# Mutating a minibinder against an HTH araC/xylS-type domain

The target is an HTH araC/xylS-type domain-containing protein from Alphaproteobacteria.

Target sequence: MNSPTSLLPDIEDLMPDVERAQQYIGAHLDDAMTVGDVAAAAGVAHRTLYKHFHDTRGTSPMRYARDCRFAEVREALLQACPQDTVTTIAVQWGFCHLGRFSVEYRRRYGERPSETLRRGCPA

Starting binder sequence: SDEEIVEAFAIKLERIRRRYAGAPAKEQRRRIGLAYRQVRDMVSDPALLDRLRRQARREVARAQ

Computed backbone of the complex, before any changes:
Amino acid sequence: MNSPTSLLPDIEDLMPDVERAQQYIGAHLDDAMTVGDVAAAAGVAHRTLYKHFHDTRGTSPMRYARDCRFAEVREALLQACPQDTVTTIAVQWGFCHLGRFSVEYRRRYGERPSETLRRGCPA
Amino acid sequence: SDEEIVEAFAIKLERIRRRYAGAPAKEQRRRIGLAYRQVRDMVSDPALLDRLRRQARREVARAQ
Repeated sequence: MNSPTSLLPDIEDLMPDVERAQQYIGAHLDDAMTVGDVAAAAGVAHRTLYKHFHDTRGTSPMRYARDCRFAEVREALLQACPQDTVTTIAVQWGFCHLGRFSVEYRRRYGERPSETLRRGCPA
Repeated sequence: SDEEIVEAFAIKLERIRRRYAGAPAKEQRRRIGLAYRQVRDMVSDPALLDRLRRQARREVARAQ
């Protein structure tokens, strides 16, 4: 039973471990991140982290991190310096399978990462 | 290309050095290892893979 986030702020207030996990994830998106790191930051065991994250967000902590990384990559592509490439930016944000990254990027944003990069560079 | 991945790895190592400068040496070495494992399977050129390995070893040594 999913509701718009604006209608259920209380469940987020009752889950400070999820909030700590989200803060850690947001601060380490450009870092190699393990479930153990996120759980330690949240102050809970792995099983508790997954359960509470699913209960509050409807997703897993590592899937949440991946979603955030796509947003960061898109922003980086839009603000790219002349020496930046899709490869260097994607690897910076932890994407290790560039073919899979490109397919999912296009699914999410309706254009290839290279097309976003072109728009970010003066032309 | 493999050269772009090697370049990206060097940037990751610099970031780890800055971000974890105050952390215990064991944690710094752990972060370097995670970054290395993340990128090593992306590089197929043996010379560039060897360069990645040398860069990682140098950073591990610097972390004491």

All structures and outcomes here are computed, with each variant judged on its predicted interface and none measured at the bench.

## p.Glu4Lys, p.Tyr20Trp, p.Arg31Lys and p.Val39Asn

In the starting binder, Glu4 hydrogen-bonds to target Thr85 and lies against Thr87 and Thr88, while Tyr20 hydrogen-bonds to target Asp31. Binder Arg31 forms salt bridges with target Asp31 and Asp37 and hydrogen-bonds to Tyr24 and the Ala32 backbone. Binder Val39 grazes target Val91.

The variant ranks far worse, and the model cannot place it reliably. Lysine keeps the charge of Arg31 but lacks its branched hydrogen-bonding group, a plausible cost, though any of the four mutations could contribute.

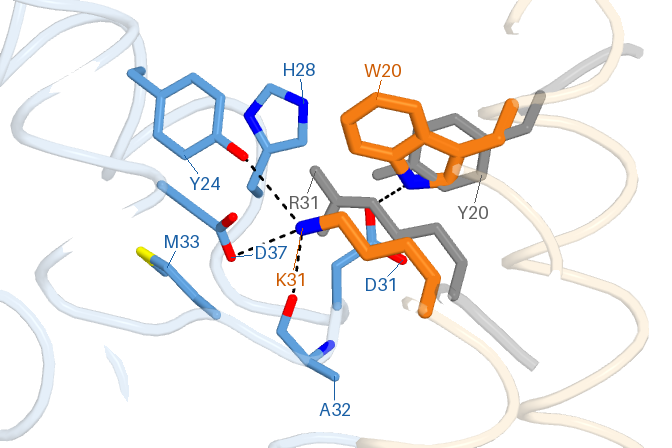
Binder p.Arg31Lys and p.Tyr20Trp near target Tyr24, Asp31 and Asp37, with old side chains in gray, new ones in orange and target residues in blue. Only one of the repeated predictions is pictured each time, with dashes for its possible hydrogen bonds; some don't hold up in repeat predictions, and the text doesn't count them.

## p.Lys12Met

Lys12, on the binder's first helix, rests against target Val91 and Gln92 and hydrogen-bonds to the Val91 backbone.

Methionine comes out ahead in the prediction, and this variant becomes the parent sequence. Met12 packs against target Gln92, while binder Gln38 picks up a hydrogen bond to the Val91 backbone. A flexible, uncharged chain may fill this spot without the cost of partly burying a charge.

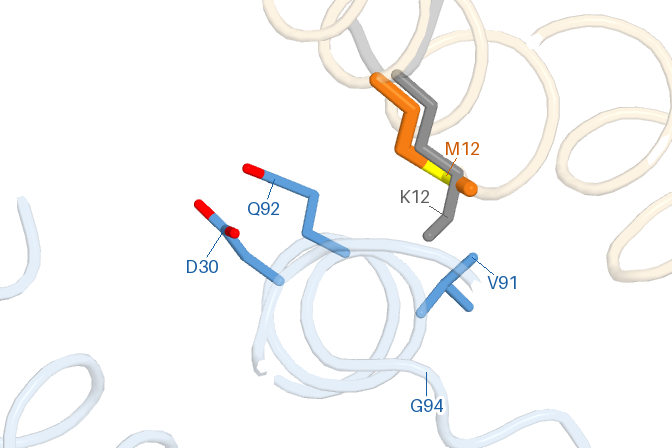
Binder p.Lys12Met beside target Val91 and Gln92.

## p.Glu4His, p.Glu7Asp, p.Met12Trp and p.Ala35Lys

Binder Glu4 sits on the target's threonine cluster and Met12 on its Gln92. Binder Glu7 and Ala35 only brush target Thr88 and Ala32, respectively.

The predicted effect is strongly negative. His4 keeps the packing but loses the hydrogen bond to target Thr85, and Asp7 makes no lasting contact. Trp12 and Lys35 hydrogen-bond to the backbone of target Asp30 and Val91, respectively, while binder Arg31 loses its salt bridge to Asp37. The larger side chains may shift the fit, but their effects cannot be separated.

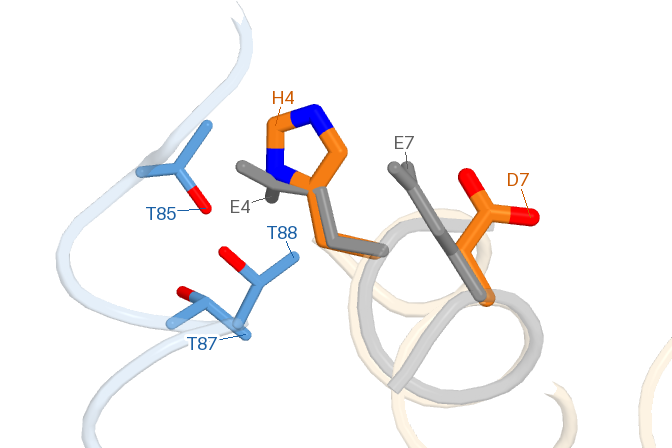
Binder p.Glu4His and p.Glu7Asp by target Thr85, Thr87 and Thr88.

## p.Ile5Met, p.Glu7Trp, p.Ala8Val and p.Arg19Asp

Binder Ile5 and Glu7 lie at the fringe, near target Thr87 and Thr88. Binder Ala8 packs against target Val91, and Arg19 pairs with target Asp30 and Asp31.

This combination falls far behind, with no dependable binding pose. Asp19 would put a negative charge beside the target's aspartates, and Val8 could crowd a close approach. Either is a reasonable suspect.

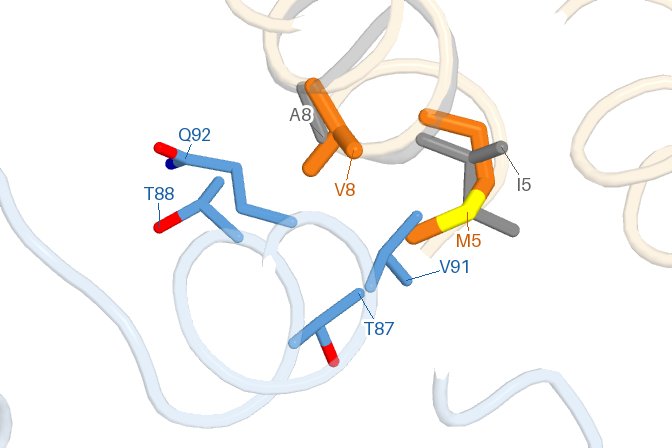
Binder p.Ala8Val and p.Ile5Met, overlaid on the parent pose, near target Thr87, Thr88, Val91 and Gln92.

## p.Arg15Thr, p.Ile16Val, p.Arg19Tyr and p.Arg30Leu

Binder Arg15 engages both the side chain and backbone of target Asp30 and hydrogen-bonds to Gln92. Binder Arg19 pairs with target Asp30 and Asp31, and binder Arg30 with Asp37. Ile16 has no steady partner on the target.

The variant ranks much worse, and its placement is uncertain. Stripping so much positive charge from opposite an acidic surface is the likely cause, although this does not say which arginine matters most.

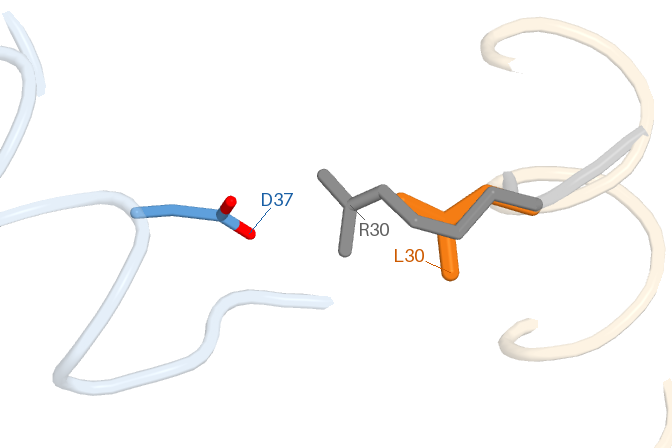
Binder p.Arg30Leu, overlaid on the parent pose, opposite target Asp37.

## p.Ile5Met, p.Arg15Tyr, p.Tyr20Phe and p.Arg31Leu

Binder Ile5 is peripheral, whereas Arg15, Tyr20 and Arg31 together bond to target Tyr24, Asp30, Asp31, Ala32, Asp37 and Gln92.

The prediction puts this variant far behind and yields no trustworthy complex. Phenylalanine lacks the hydroxyl of Tyr20, and neither arginine replacement can form a salt bridge, so the target's carboxylates probably go short of partners.

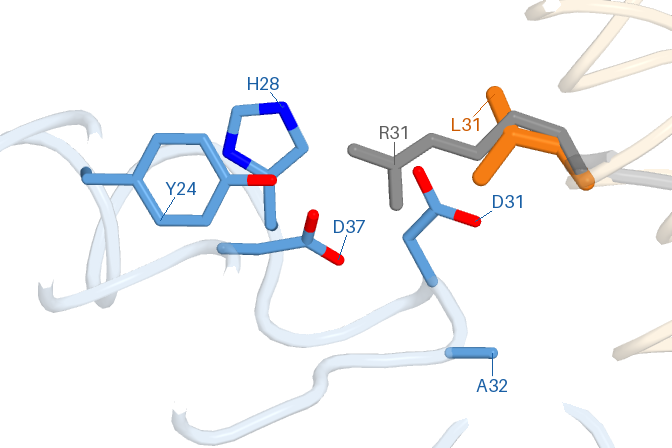
Binder p.Arg31Leu, overlaid on the parent pose, among target Tyr24, Asp31, Ala32 and Asp37.

## p.Ala8His

Binder Ala8 presents just a methyl group to target Val91.

With histidine here, the predicted effect is large and negative. His8 touches target Val91 and Gln92, and binder Ile5 now packs against Thr87, but binder Ile11, Met12 and Arg15 all lose their contacts with Gln92. The ring apparently takes up room its neighbors need, so added contact at one position costs more along the helix.

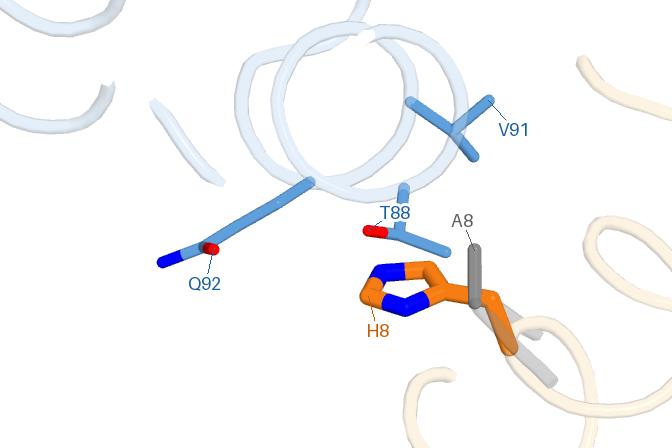
Binder p.Ala8His against target Thr88, Val91 and Gln92.

## p.Ile11Ser

Binder Ile11 lies against target Gln92, alongside Met12.

Serine ranks far worse. It hydrogen-bonds to target Gln92, but the isoleucine's packing is gone and binder Met12 loses its own. Although glutamine is polar, it seems better served here by a nonpolar surface to lean on than by a small hydrogen-bonding partner.

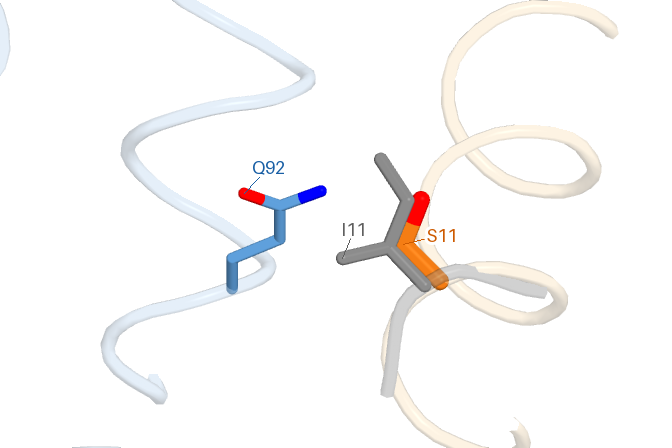
Binder p.Ile11Ser next to target Gln92.

## p.Glu4Ser, p.Arg30Tyr, p.Gln38Trp and p.Met42Trp

Binder Glu4 contacts the target threonines, and Arg30 pairs with target Asp37. On the binder's second helix, Gln38 bonds to the target's Val91 backbone and touches Gly94 and Cys96, while Met42 nestles against target Val91, Cys96 and Leu98.

The variant comes out far behind. Ser4 loses touch with the target, and Tyr30 offers Asp37 only a hydrogen bond. Trp38 reaches target Ala32, Arg69 and Gly94, and Trp42 lies on Cys96, His97 and Arg100. Meanwhile binder Met12 and Arg15 let go of Gln92. The bulky rings may displace the binder, but the lost charges could matter too.

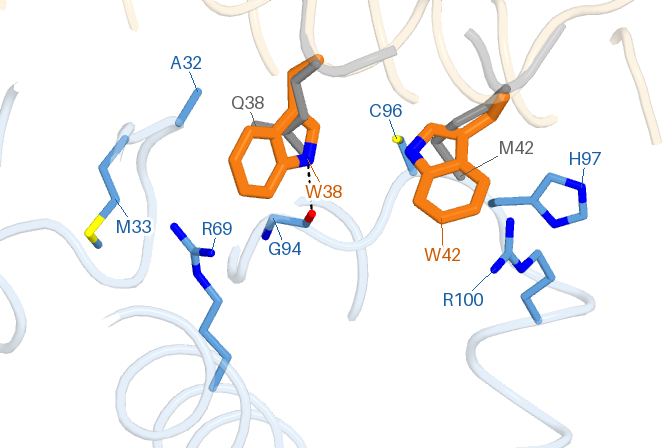
Binder p.Gln38Trp and p.Met42Trp, with the old binder overlaid on the new pose, near target Arg69, Gly94, Cys96, His97 and Arg100.

## p.Ile11Asn, p.Met12Thr, p.Tyr20Asp and p.Arg31Ser

Binder Ile11 and Met12 cover target Gln92, and binder Tyr20 and Arg31 converge on target Asp31.

This set ranks much worse, leaving the docking unresolved. Small polar residues probably give up the Gln92 packing, as serine did at position 11. Asp20 would also face a like charge, with Arg31 no longer there to offset it.

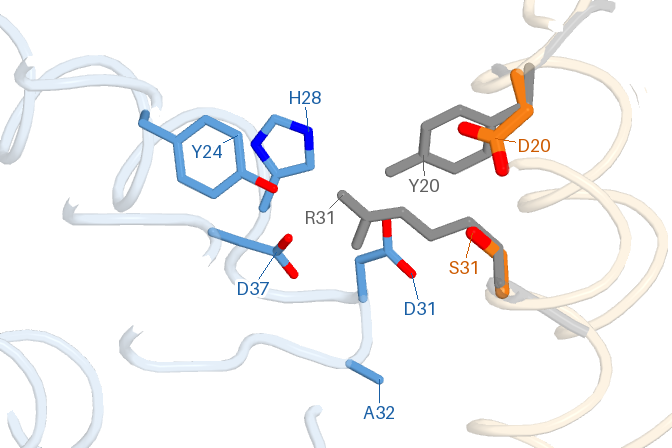
Binder p.Arg31Ser and p.Tyr20Asp, overlaid on the parent pose, near target Tyr24, His28, Asp31 and Asp37.

## p.Glu4Asp, p.Ala35Leu, p.Arg40Lys and p.Leu48Ile

Binder Glu4 hydrogen-bonds to target Thr85 within the threonine cluster, and Ala35 skims target Ala32. Binder Arg40 and Leu48 make no persistent target contact.

The predicted effect is positive, and all four mutations pass into the parent sequence. Asp4 keeps the glutamate's contacts, Leu35 still only skims Ala32, and Lys40 and Ile48 stay off the interface. Binder Leu34 loses contact with target Ala32, and Gln38 with Val91 and Gly94. The contacts do not explain the gain, and no single mutation can be credited.

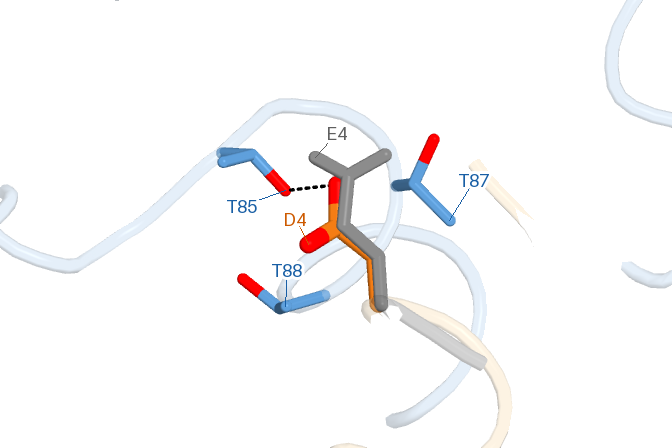
Binder p.Glu4Asp at target Thr85, Thr87 and Thr88.

## p.Glu7Arg

Binder Glu7 makes only glancing contact with target Thr88.

Reversing its charge leaves the ranking about the same, and the mutation is not kept. Arg7 hydrogen-bonds to the backbone of target Gln83, but such a bond at the rim, competing with water, probably adds little.

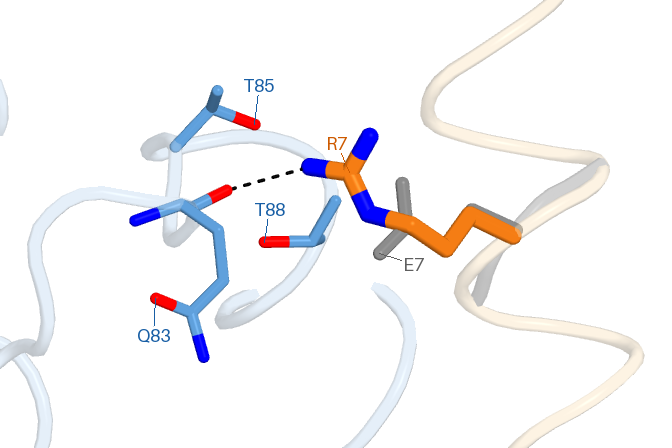
Binder p.Glu7Arg near target Gln83, Thr85 and Thr88.

## p.Arg19Gly

Binder Arg19 forms salt bridges with target Asp30 and Asp31.

Glycine comes out far behind in the prediction. It makes no stable contact, and binder Arg15 loses its hydrogen bond to the target's Asp30 backbone. This single mutation shows that position 19 matters, most likely through its charge pairing, though glycine may also loosen the helix.

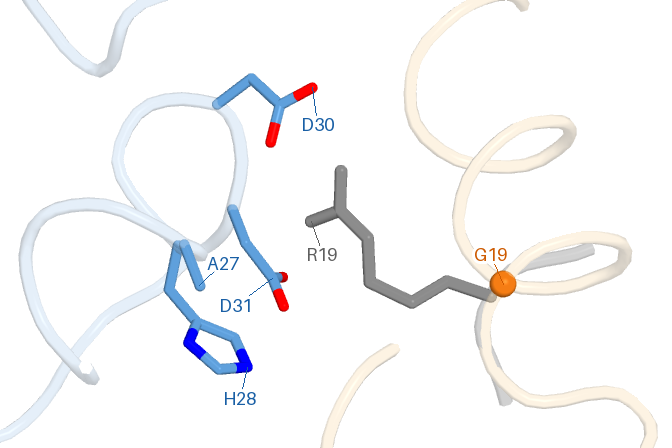
Binder p.Arg19Gly opposite target Asp30 and Asp31.

## p.Ala10Gly

Ala10 is on the binder's first helix, with no regular target contact.

The predicted effect is neutral, and the parent sequence stands. Gly10 is equally uninvolved. Tolerance of glycine in this same helix suggests that the loss at position 19 owes more to the missing arginine.

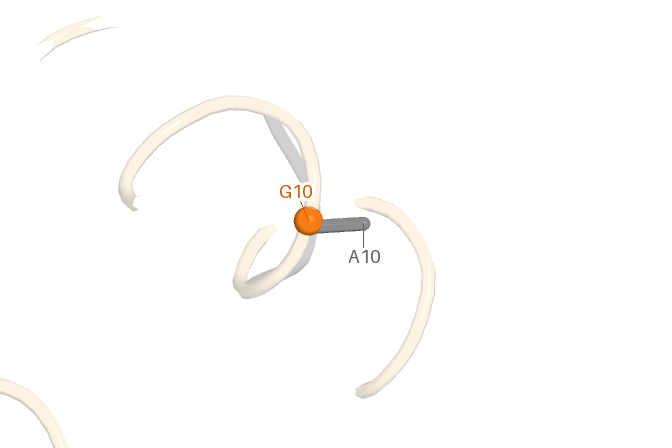
Binder p.Ala10Gly, with no target residue close enough to draw.

## p.Gln55Leu

Gln55, on the binder's third helix, does not engage the target.

The variant ranks about level with the parent sequence and is set aside. Leu55 finds no target partner either, so its hydrophobic surface presumably has nothing to offer the interface.

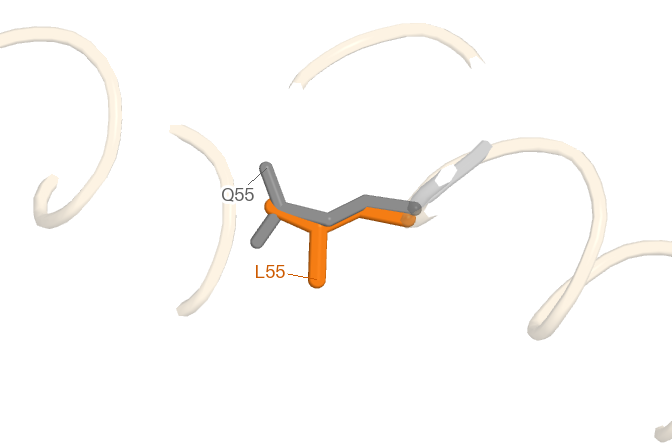
Binder p.Gln55Leu, with no target residue nearby.

## p.Leu49Lys

Binder Leu49, also on the third helix, has no lasting contact with the target.

Lysine makes no appreciable difference to the prediction and is not carried forward. It too stays clear of the target, which suggests that positive charge helps only where it can reach an acidic partner.

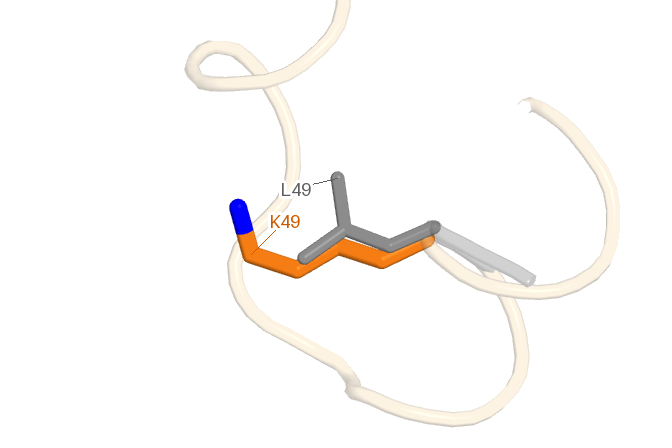
Binder p.Leu49Lys, with no target residue in view.

## The resulting design

The best design overall carries p.Glu4Asp, p.Lys12Met, p.Ala35Leu, p.Arg40Lys and p.Leu48Ile. It ranks better than the starting binder, and its interface is predicted with confidence.

Final binder sequence: SDEDIVEAFAIMLERIRRRYAGAPAKEQRRRIGLLYRQVKDMVSDPAILDRLRRQARREVARAQ

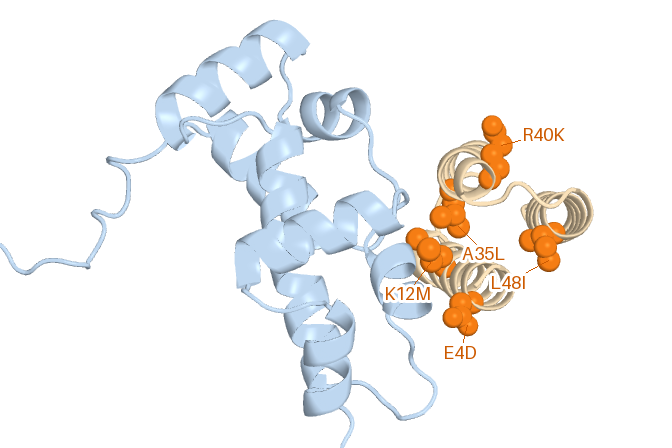
The whole final complex, with the target in pale blue, the binder in pale orange and side chains that differ from the start as orange spheres.

## What this target wants from a binder

The predictions favor arginines facing the target's acidic patch: binder Arg15 and Arg19 at Asp30 and Asp31, and binder Arg30 and Arg31 toward Asp37. Binder Arg31 also reaches target Asp31, and Tyr20 hydrogen-bonds to target His28 and Asp31. Of these binder residues, only Arg19 is tested alone; the case for the others rests on contacts and combined mutations.

Around target Val91 and Gln92, the predictions favor a snug nonpolar face, with a small alanine at binder position 8, isoleucine at 11 and methionine at 12. The best design also keeps a carboxylate at position 4 for the target's threonines, Leu34 against target Thr34, Gln38 against Cys96, and Met42 against Val91, Cys96 and Leu98.

The changes to avoid, by these predictions, are bulk at binder position 8, a small polar residue at 11, and loss of positive charge opposite the aspartates. Tryptophans at 12, 38 and 42 are suspect, though seen only in combinations. Positions 7, 10, 49 and 55 tolerate the single mutations tried but show no predicted gain.